The target is a MafI family immunity protein from Cyanophyceae, or possibly one domain of it. Its binding site is a largely helical surface where acidic side chains lie among aromatic and aliphatic ones.

Target sequence: MIDSKSVVDALNSALLSVCESLTESQIATIKEYIYVGEWGLALETLCSFLYEEDVNISHKSYKLIEQAGERLTIDNNTWKILESQIKV

The starting design is a 93-residue minibinder: EEKKEEKSEDDEFSKLVHKVRKKYHKKRSEKLREAVKKLIEEAAKEEEDGEEDEEEVKEELHDLIEEIRKEVNSEYDEFLAKKLKEIEKELKN

Backbone model:
């Protein structure tokens, strides 16, 4: 029962919460994937950038990422790699 | 009195595995992004030429992306597994 607007809003919220830690090129890539309707790839790519760059994220940011992943019904290992990078 | 040498060696192994995982993860992500960029460009050209309607182009694009995503991830997982086994062998010797 997930509509496209709900998923896109969730992805954009997650992206905005961490975009200060990303390059303009990385942000543009994720936005392009969202625009063409590749929402699973968009979230996976966001998580990969944060993981690869050792970005520490807030608990709130992690929850936004998790919520987007759950709405997309994708494998939770996609974002669970970030658990060790949550700010305490 | 913090003395356990085993603890120090495990820390160094963990750091090496971490670096290797991130290095290969980054290589995989770069390869995937390059391939996807080409697919998106090709889909945009097909839509512009009017050969197929927008919804058919998007469905074909999605299928192609999922196929390449699966293949790249599988290939990368194999490379990583082999590299980690090599590191494990070296530390046992």
């Amino acid at each position: 029962m997930i509509d496209s607007k709900s998923v896109v809003d969730a992805l954009n919220s997650a992206l905005l919460s961490v975009c200060e830690s990303l390059t303009e090129s990385q942000i543009a890539t994720i936005k392009e994937y969202i625009y063409v309707g590749e929402w699973g790839l968009a979230l996976e790519t966001l998580c990969s950038f944060l993981y690869e760059e050792d970005v520490n994220i807030s608990h709130k940011s992690y929850k936004l990422i998790e919520q987007a992943g759950e709405r997309l019904t994708i494998d939770n290992n996609t974002w669970k790699i970030l658990e060790s990078q949550i700010k305490v | 009195e913090e003395k356990k040498e085993e603890k120090s060696e495990d820390d160094e192994f963990s750091k090496l595995v971490h670096k290797v995982r991130k290095k290969y993860h980054k290589k995989r992500s770069e390869k995937l992004r390059e391939a996807v960029k080409k697919l998106i460009e090709e889909a945009a050209k097909e839509e512009e030429d009017g050969e197929e309607d927008e919804e058919e182009v998007k469905e074909e694009l999605h299928d192609l992306i999922e196929e390449i995503r699966k293949e790249v991830n599988s290939e990368y997982d194999e490379f990583l597994a082999k590299k980690l086994k090599e590191i494990e062998k070296e530390l046992k010797n």

The binder's first helix runs along target Glu32, Tyr33, Val36, Leu41, Ser48, Phe49, Tyr51 and Glu52, reaching Asp54 and Gln85 in loops. Its second helix faces target Glu38, Leu41 and Glu44. All structures and all judgments of stronger, weaker or unchanged binding are computed, not measured. Each variant carries replacements in the binder and is compared with the running best, initially the starting design.

The predicted binding outlook for K26R is neutral. In the first helix, binder Lys26 packs against target Glu52 and forms a salt bridge with Glu53. Arginine keeps the positive charge and both interactions, adding a hydrogen bond to the Glu52 backbone that brings no evident benefit. The starting design remains the running best.

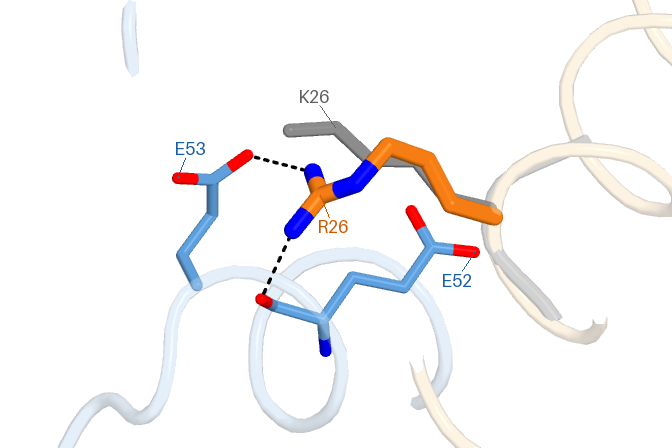
K26R beside target Glu52 and Glu53, with the old side chain in gray, the new one in orange and target residues in blue. Throughout, dashed lines are the polar contacts of just the one model drawn; the text follows the consensus of the predictions, so the two can differ.

The computed effect of K22T/H62K/R69A on binding is strongly unfavorable. Binder Lys22 normally lies against target Tyr51, Glu52 and Asp54, pairs with the Asp54 charge, and hydrogen bonds to Gln85 and the Tyr51 backbone. In the second helix, binder His62 hydrogen bonds to target Glu38, and binder Arg69 pairs with target Glu44. The variant cannot be placed reliably, plausibly because threonine and alanine lack the reach and charge for those salt bridges.

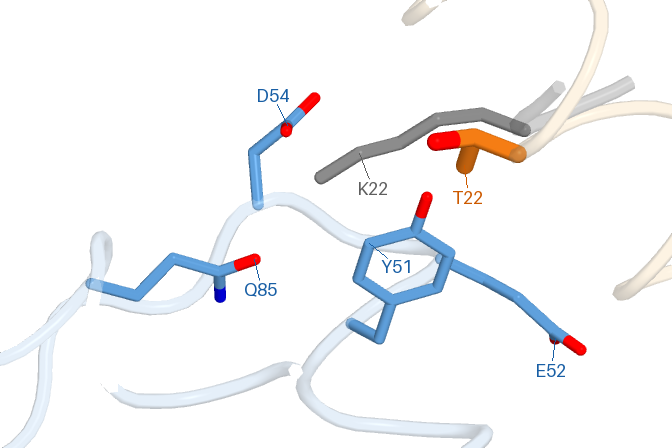
K22T laid onto the earlier design's pose, with target Tyr51, Glu52, Asp54 and Gln85.

K26Y/L32Y/L61V sharply lowers predicted affinity. Tyrosine removes the charge that binder Lys26 offers target Glu53. Binder Leu32 and Leu61 only graze target Leu41 and Glu38, respectively, so replacing them may instead disturb the binder's own packing. No dependable complex emerges, and the cause remains unassigned.

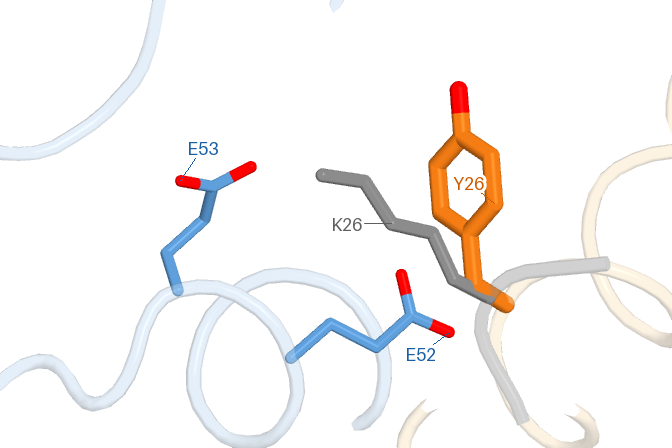
K26Y with target Glu52 and Glu53.

For K22R/H25A/L61A, the modelled outlook is negative. Binder Arg22 retains only the packing on target Glu52, losing the Asp54 salt bridge despite its charge. Binder His25 had rested on target Ser48, Tyr51 and Glu52 and hydrogen bonded to Glu52, which alanine merely brushes. Binder Ala61 makes no lasting contact, and binder Ile40 leaves target Glu32. New contacts from binder Arg21, Arg33 and Asn73 to target Tyr51, Thr29 and Glu44, respectively, apparently fail to compensate.

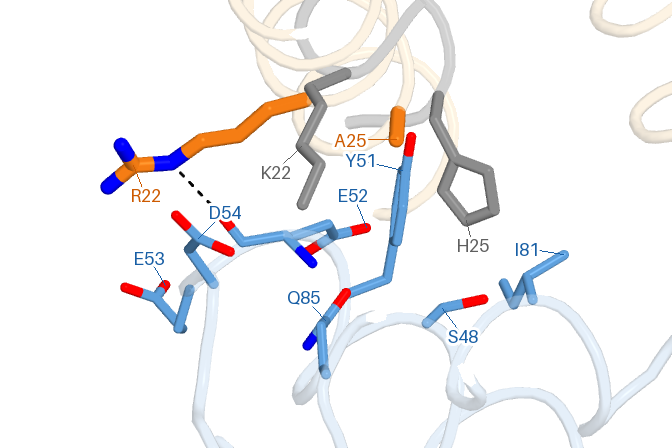
K22R and H25A with target residues including Ser48, Tyr51, Glu52 and Asp54.

H18F/S29D/L61S has a very unfavorable predicted effect, leaving the binding mode unresolved. Binder His18 and Leu61 have only marginal contacts, with target Asp54 and Glu38, whereas binder Ser29 hydrogen bonds to target Glu52. Aspartate would set a negative charge against that carboxylate, a plausible source of repulsion that is not tested alone.

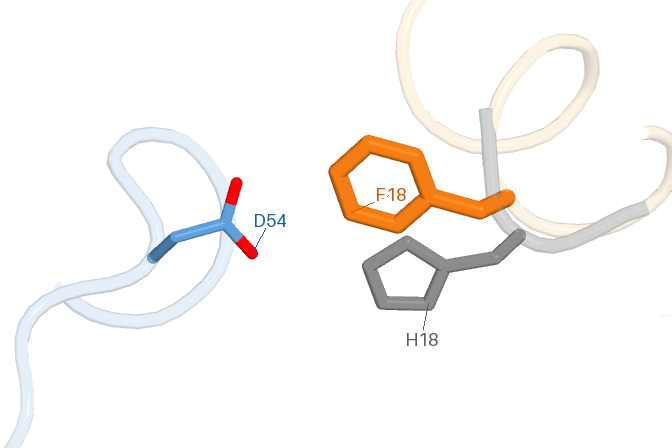
H18F laid onto the earlier design's pose, with target Asp54.

K22H lowers the computed affinity. The histidine still packs on target Tyr51 and Glu52 and hydrogen bonds to their backbones. However, the Asp54 salt bridge becomes a hydrogen bond, and the link to Gln85 disappears. This single replacement suggests that lysine's length and charged tip suit the site better than a shorter, mostly neutral ring.

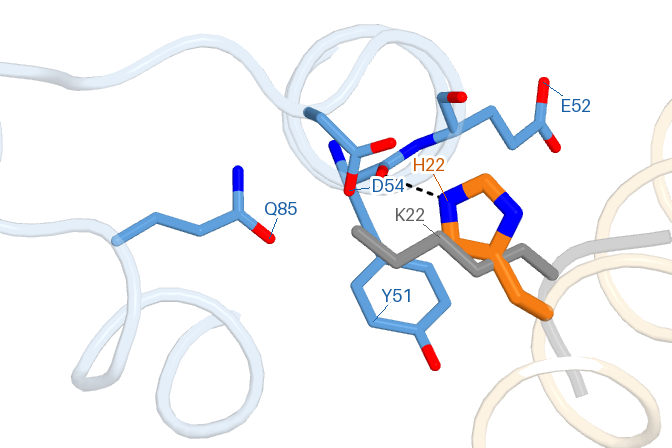
K22H with target Tyr51, Glu52, Asp54 and Gln85.

The predicted outlook for K22R/R28A/L61Y is strongly negative, and its position on the target is uncertain. Arginine again replaces the lysine that pairs with target Asp54. Alanine removes a positive charge in light contact with target Glu44, and tyrosine adds bulk near Glu38. Any of these could contribute.

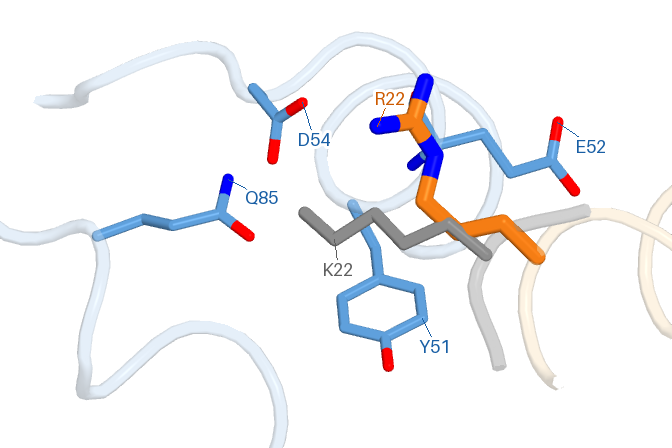
K22R laid onto the earlier design's pose, with target Tyr51, Glu52, Asp54 and Gln85.

The computed effect of R69K is favorable. In the second helix, binder Arg69 packs on target Leu41 and forms a salt bridge with Glu44. Lysine preserves the bridge, although the Leu41 packing is absent from this model. The slimmer side chain may fit more easily, but the contacts do not explain the gain. This variant becomes the running best.

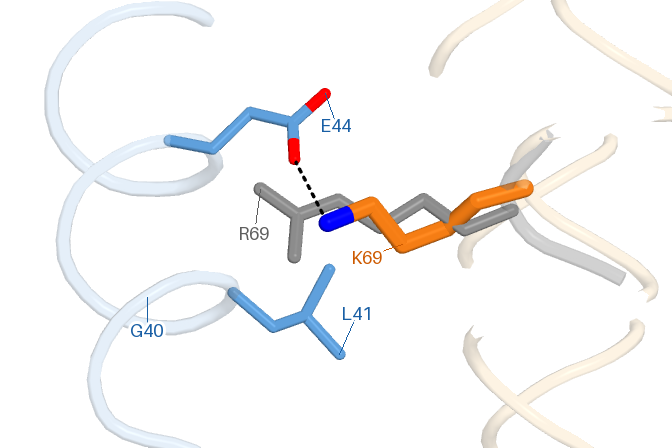
R69K with target Gly40, Leu41 and Glu44.

R33Q/L61A/I65R greatly reduces predicted affinity. In the running best, binder Arg33 packs on target Phe49, binder Leu61 on target Val36, and binder Ile65 on target Glu38. Glutamine and alanine offer less packing surface, while arginine puts a long, charged side chain in place of a compact hydrophobic one. With no trustworthy model of the complex, their effects cannot be separated.

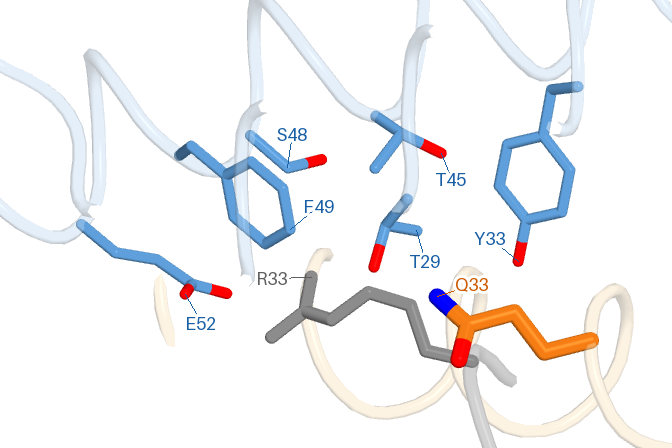
R33Q with target residues including Thr29, Tyr33 and Phe49.

The modelled binding outlook for H25S/K26R/L91Y is positive. Binder Ser25 gives up histidine's contact with target Ser48 but still packs on Tyr51 and Glu52, and its hydroxyl can sustain the hydrogen bond to Glu52. Binder Arg26 adds a hydrogen bond to the backbone of that glutamate. Binder position 91, in the second helix, has no persistent target contact before or after. K26R alone was neutral in the starting design, so the gain may depend on the other replacements or on the combination. All three enter the running best.

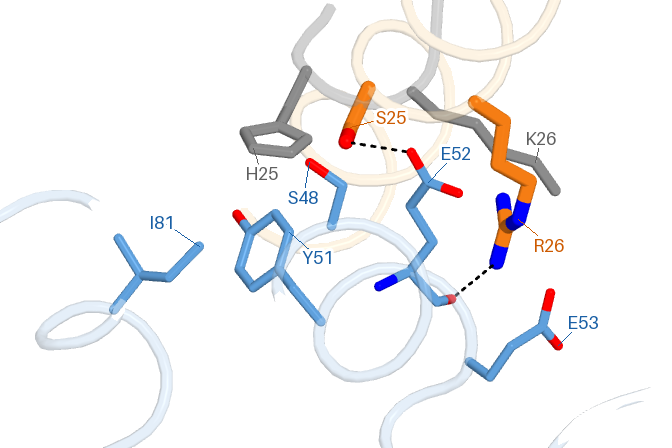
H25S and K26R with target residues including Ser48, Tyr51, Glu52 and Glu53.

The predicted effect of I40R/L61V/H62R is highly unfavorable. Binder Ile40 covers target Glu32, Tyr33 and Val36, whereas arginine forms a salt bridge with Glu32 and abandons the other two. Binder Arg62 still lies against target Glu38 but lacks histidine's hydrogen bond, and binder Val61 loses leucine's faint contact there. The new charge pair seems a poor exchange for the lost packing and hydrogen bonding.

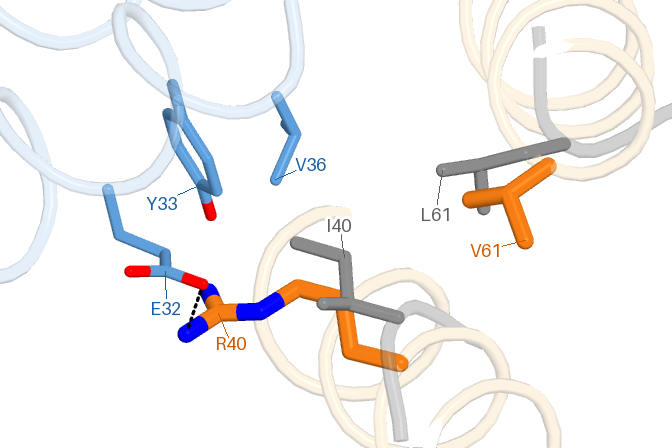
I40R and L61V with target Glu32, Tyr33 and Val36.

S29N/I65Y/K69N severely lowers computed affinity and yields no credible placement. Asparagine cannot reproduce the salt bridge between target Glu44 and binder Lys69, which in the running best also packs on target Leu41. The other replacements enlarge the binder side chains that meet target Glu52 and Glu38, so crowding may also contribute.

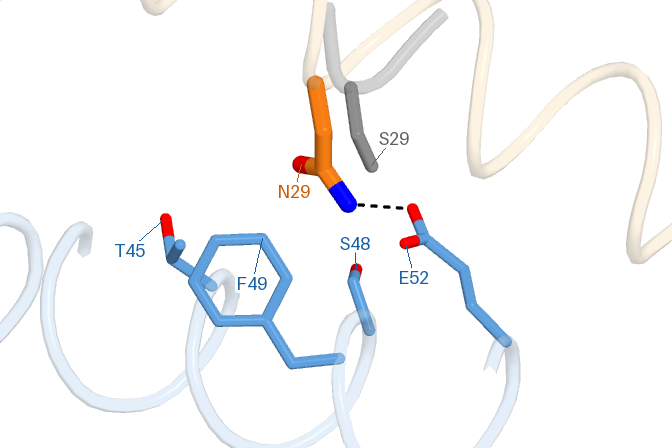
S29N with target Thr45, Ser48, Phe49 and Glu52.

For S29T/R33M/A44R, the predicted outlook is positive. Binder Thr29 keeps serine's hydrogen bond to target Glu52 and, with its extra methyl group, also packs on Phe49. Binder Met33 rests on target Thr29 and Phe49 as arginine did, but without bringing a charge to that patch. Binder Arg44 reaches target Glu32 to form a salt bridge where alanine had no stable contact. The backbone of binder Arg26 also gains a hydrogen bond to target Glu52. No replacement is isolated, and all three pass into the running best.

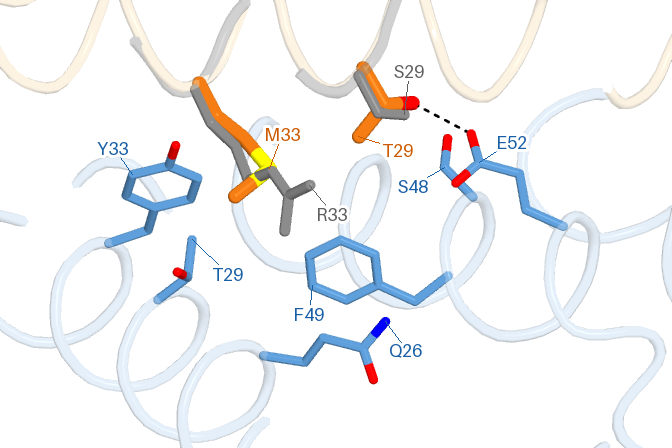
R33M and S29T with target residues including Thr29, Tyr33, Phe49 and Glu52.

The modelled effect of K22R/R26E/L61M is strongly unfavorable, with no well-defined complex. Glutamate reverses the charge of a binder residue lying against target Glu52, which probably causes repulsion. The variant also replaces the lysine paired with target Asp54 and the leucine grazing Glu38, so charge reversal may not be the only cause.

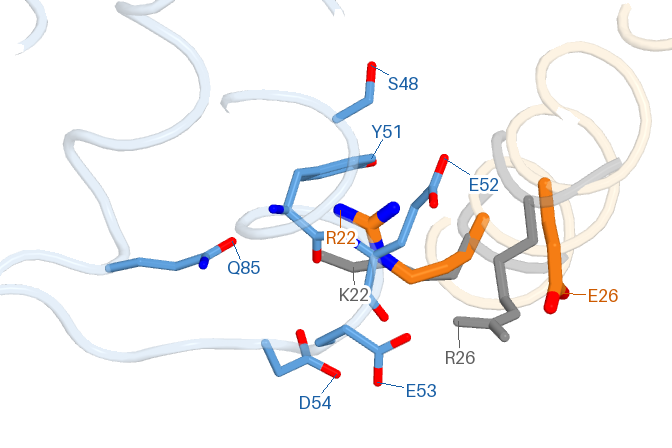
K22R and R26E laid onto the earlier design's pose, with target residues including Tyr51, Glu52, Glu53 and Asp54.

V36A/E48A/N73R leaves predicted affinity about the same. Binder Ala36 keeps valine's contact with target Tyr33 but loses Leu41, against which binder Leu32 and Ile65 now pack. Binder Arg73 adds a salt bridge to target Glu44, while binder position 48 stays out of steady contact. Gains and losses may cancel, and the running best is unchanged.

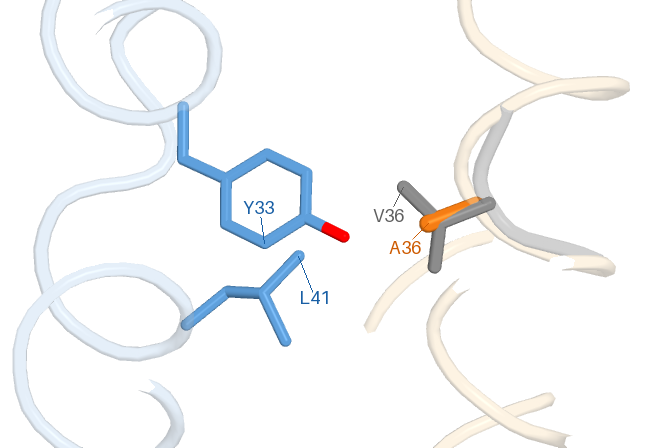
V36A with target Tyr33 and Leu41.

The computed outlook for S25N/T29R/I40V is negative. Binder Asn25 keeps the hydrogen bond to target Glu52 and the packing on Tyr51, but no longer packs on Glu52. Binder Arg29 lies across target Ser48, Phe49 and Glu52, and both it and binder Arg26 form salt bridges with Glu52. Binder Leu32 gains contact with target Leu41. Binder Val40, however, loses target Tyr33 and Val36 and scarcely reaches Glu32. As with I40R, lost hydrophobic packing may outweigh added charge pairs.

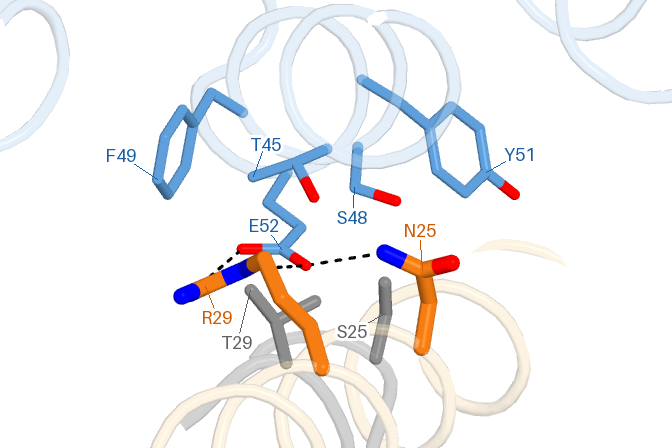
T29R and S25N with target residues including Ser48, Phe49, Tyr51 and Glu52.

E9P/K38E/E51K has essentially no predicted effect on binding. Binder positions 9 and 38 lie in the first helix and position 51 in a loop. None contacts the target consistently before or after, which probably explains why a proline and two charge reversals are tolerated. They are not carried forward.

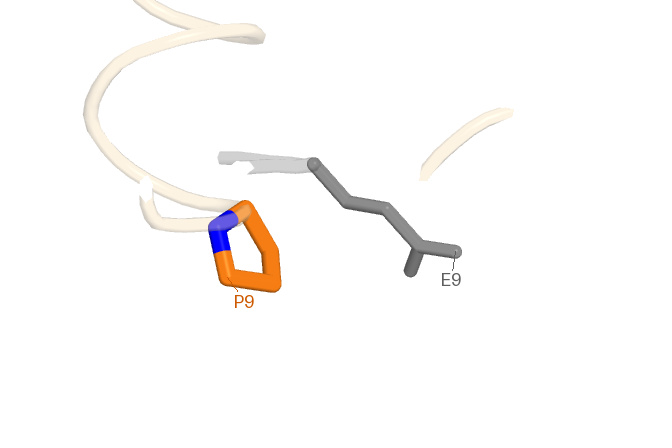
E9P, with no target residue close enough to be drawn.

The best design overall carries H25S/K26R/S29T/R33M/A44R/R69K/L91Y. It is predicted to bind far better than the starting design, through a confidently modelled interface.

Final sequence: EEKKEEKSEDDEFSKLVHKVRKKYSRKRTEKLMEAVKKLIEEARKEEEDGEEDEEEVKEELHDLIEEIKKEVNSEYDEFLAKKLKEIEKEYKN

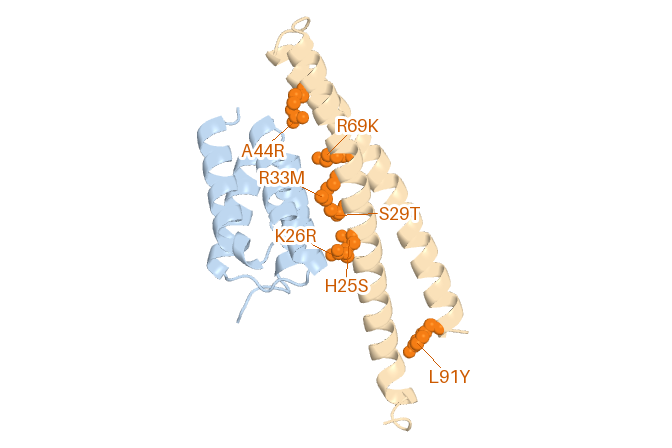
The final complex, with the target in pale blue, the binder in pale orange and side chains that differ from the start as orange spheres.

The predictions favor a binder that covers this target's hydrophobic patches and meets the surrounding carboxylates with well-placed positive charges. The best-supported choices, each tested by a single replacement, are lysine at binder position 22 for target Tyr51 and Asp54, and lysine at 69 for target Leu41 and Glu44. Around target Glu52, the models favor small hydroxyl side chains at binder positions 25 and 29, which also pack on target Tyr51 and Phe49, together with a basic residue at 26. Binder Met33, Val36 and Ile40 supply nonpolar cover for target Phe49, Tyr33, Leu41 and Val36, although alanine is tolerated at 36 in one combination. The interface is completed by binder Arg44 at target Glu32, binder Arg28 hydrogen bonding to target Ser48, and binder His62 and Ile65 at target Glu38, where binder Glu66 leaves an untested like-charge approach.

The predictions argue against acidic side chains facing target Glu52, replacing binder Lys22 or Ile40, and removing the charge at binder position 69. Binder Leu61 also seems worth keeping despite its slight contact, since every variant replacing it fares worse. Apart from K22H, these cautions rest on combined replacements and remain inferences. Added salt bridges do not by themselves ensure better predicted binding, particularly when hydrophobic packing is lost alongside them.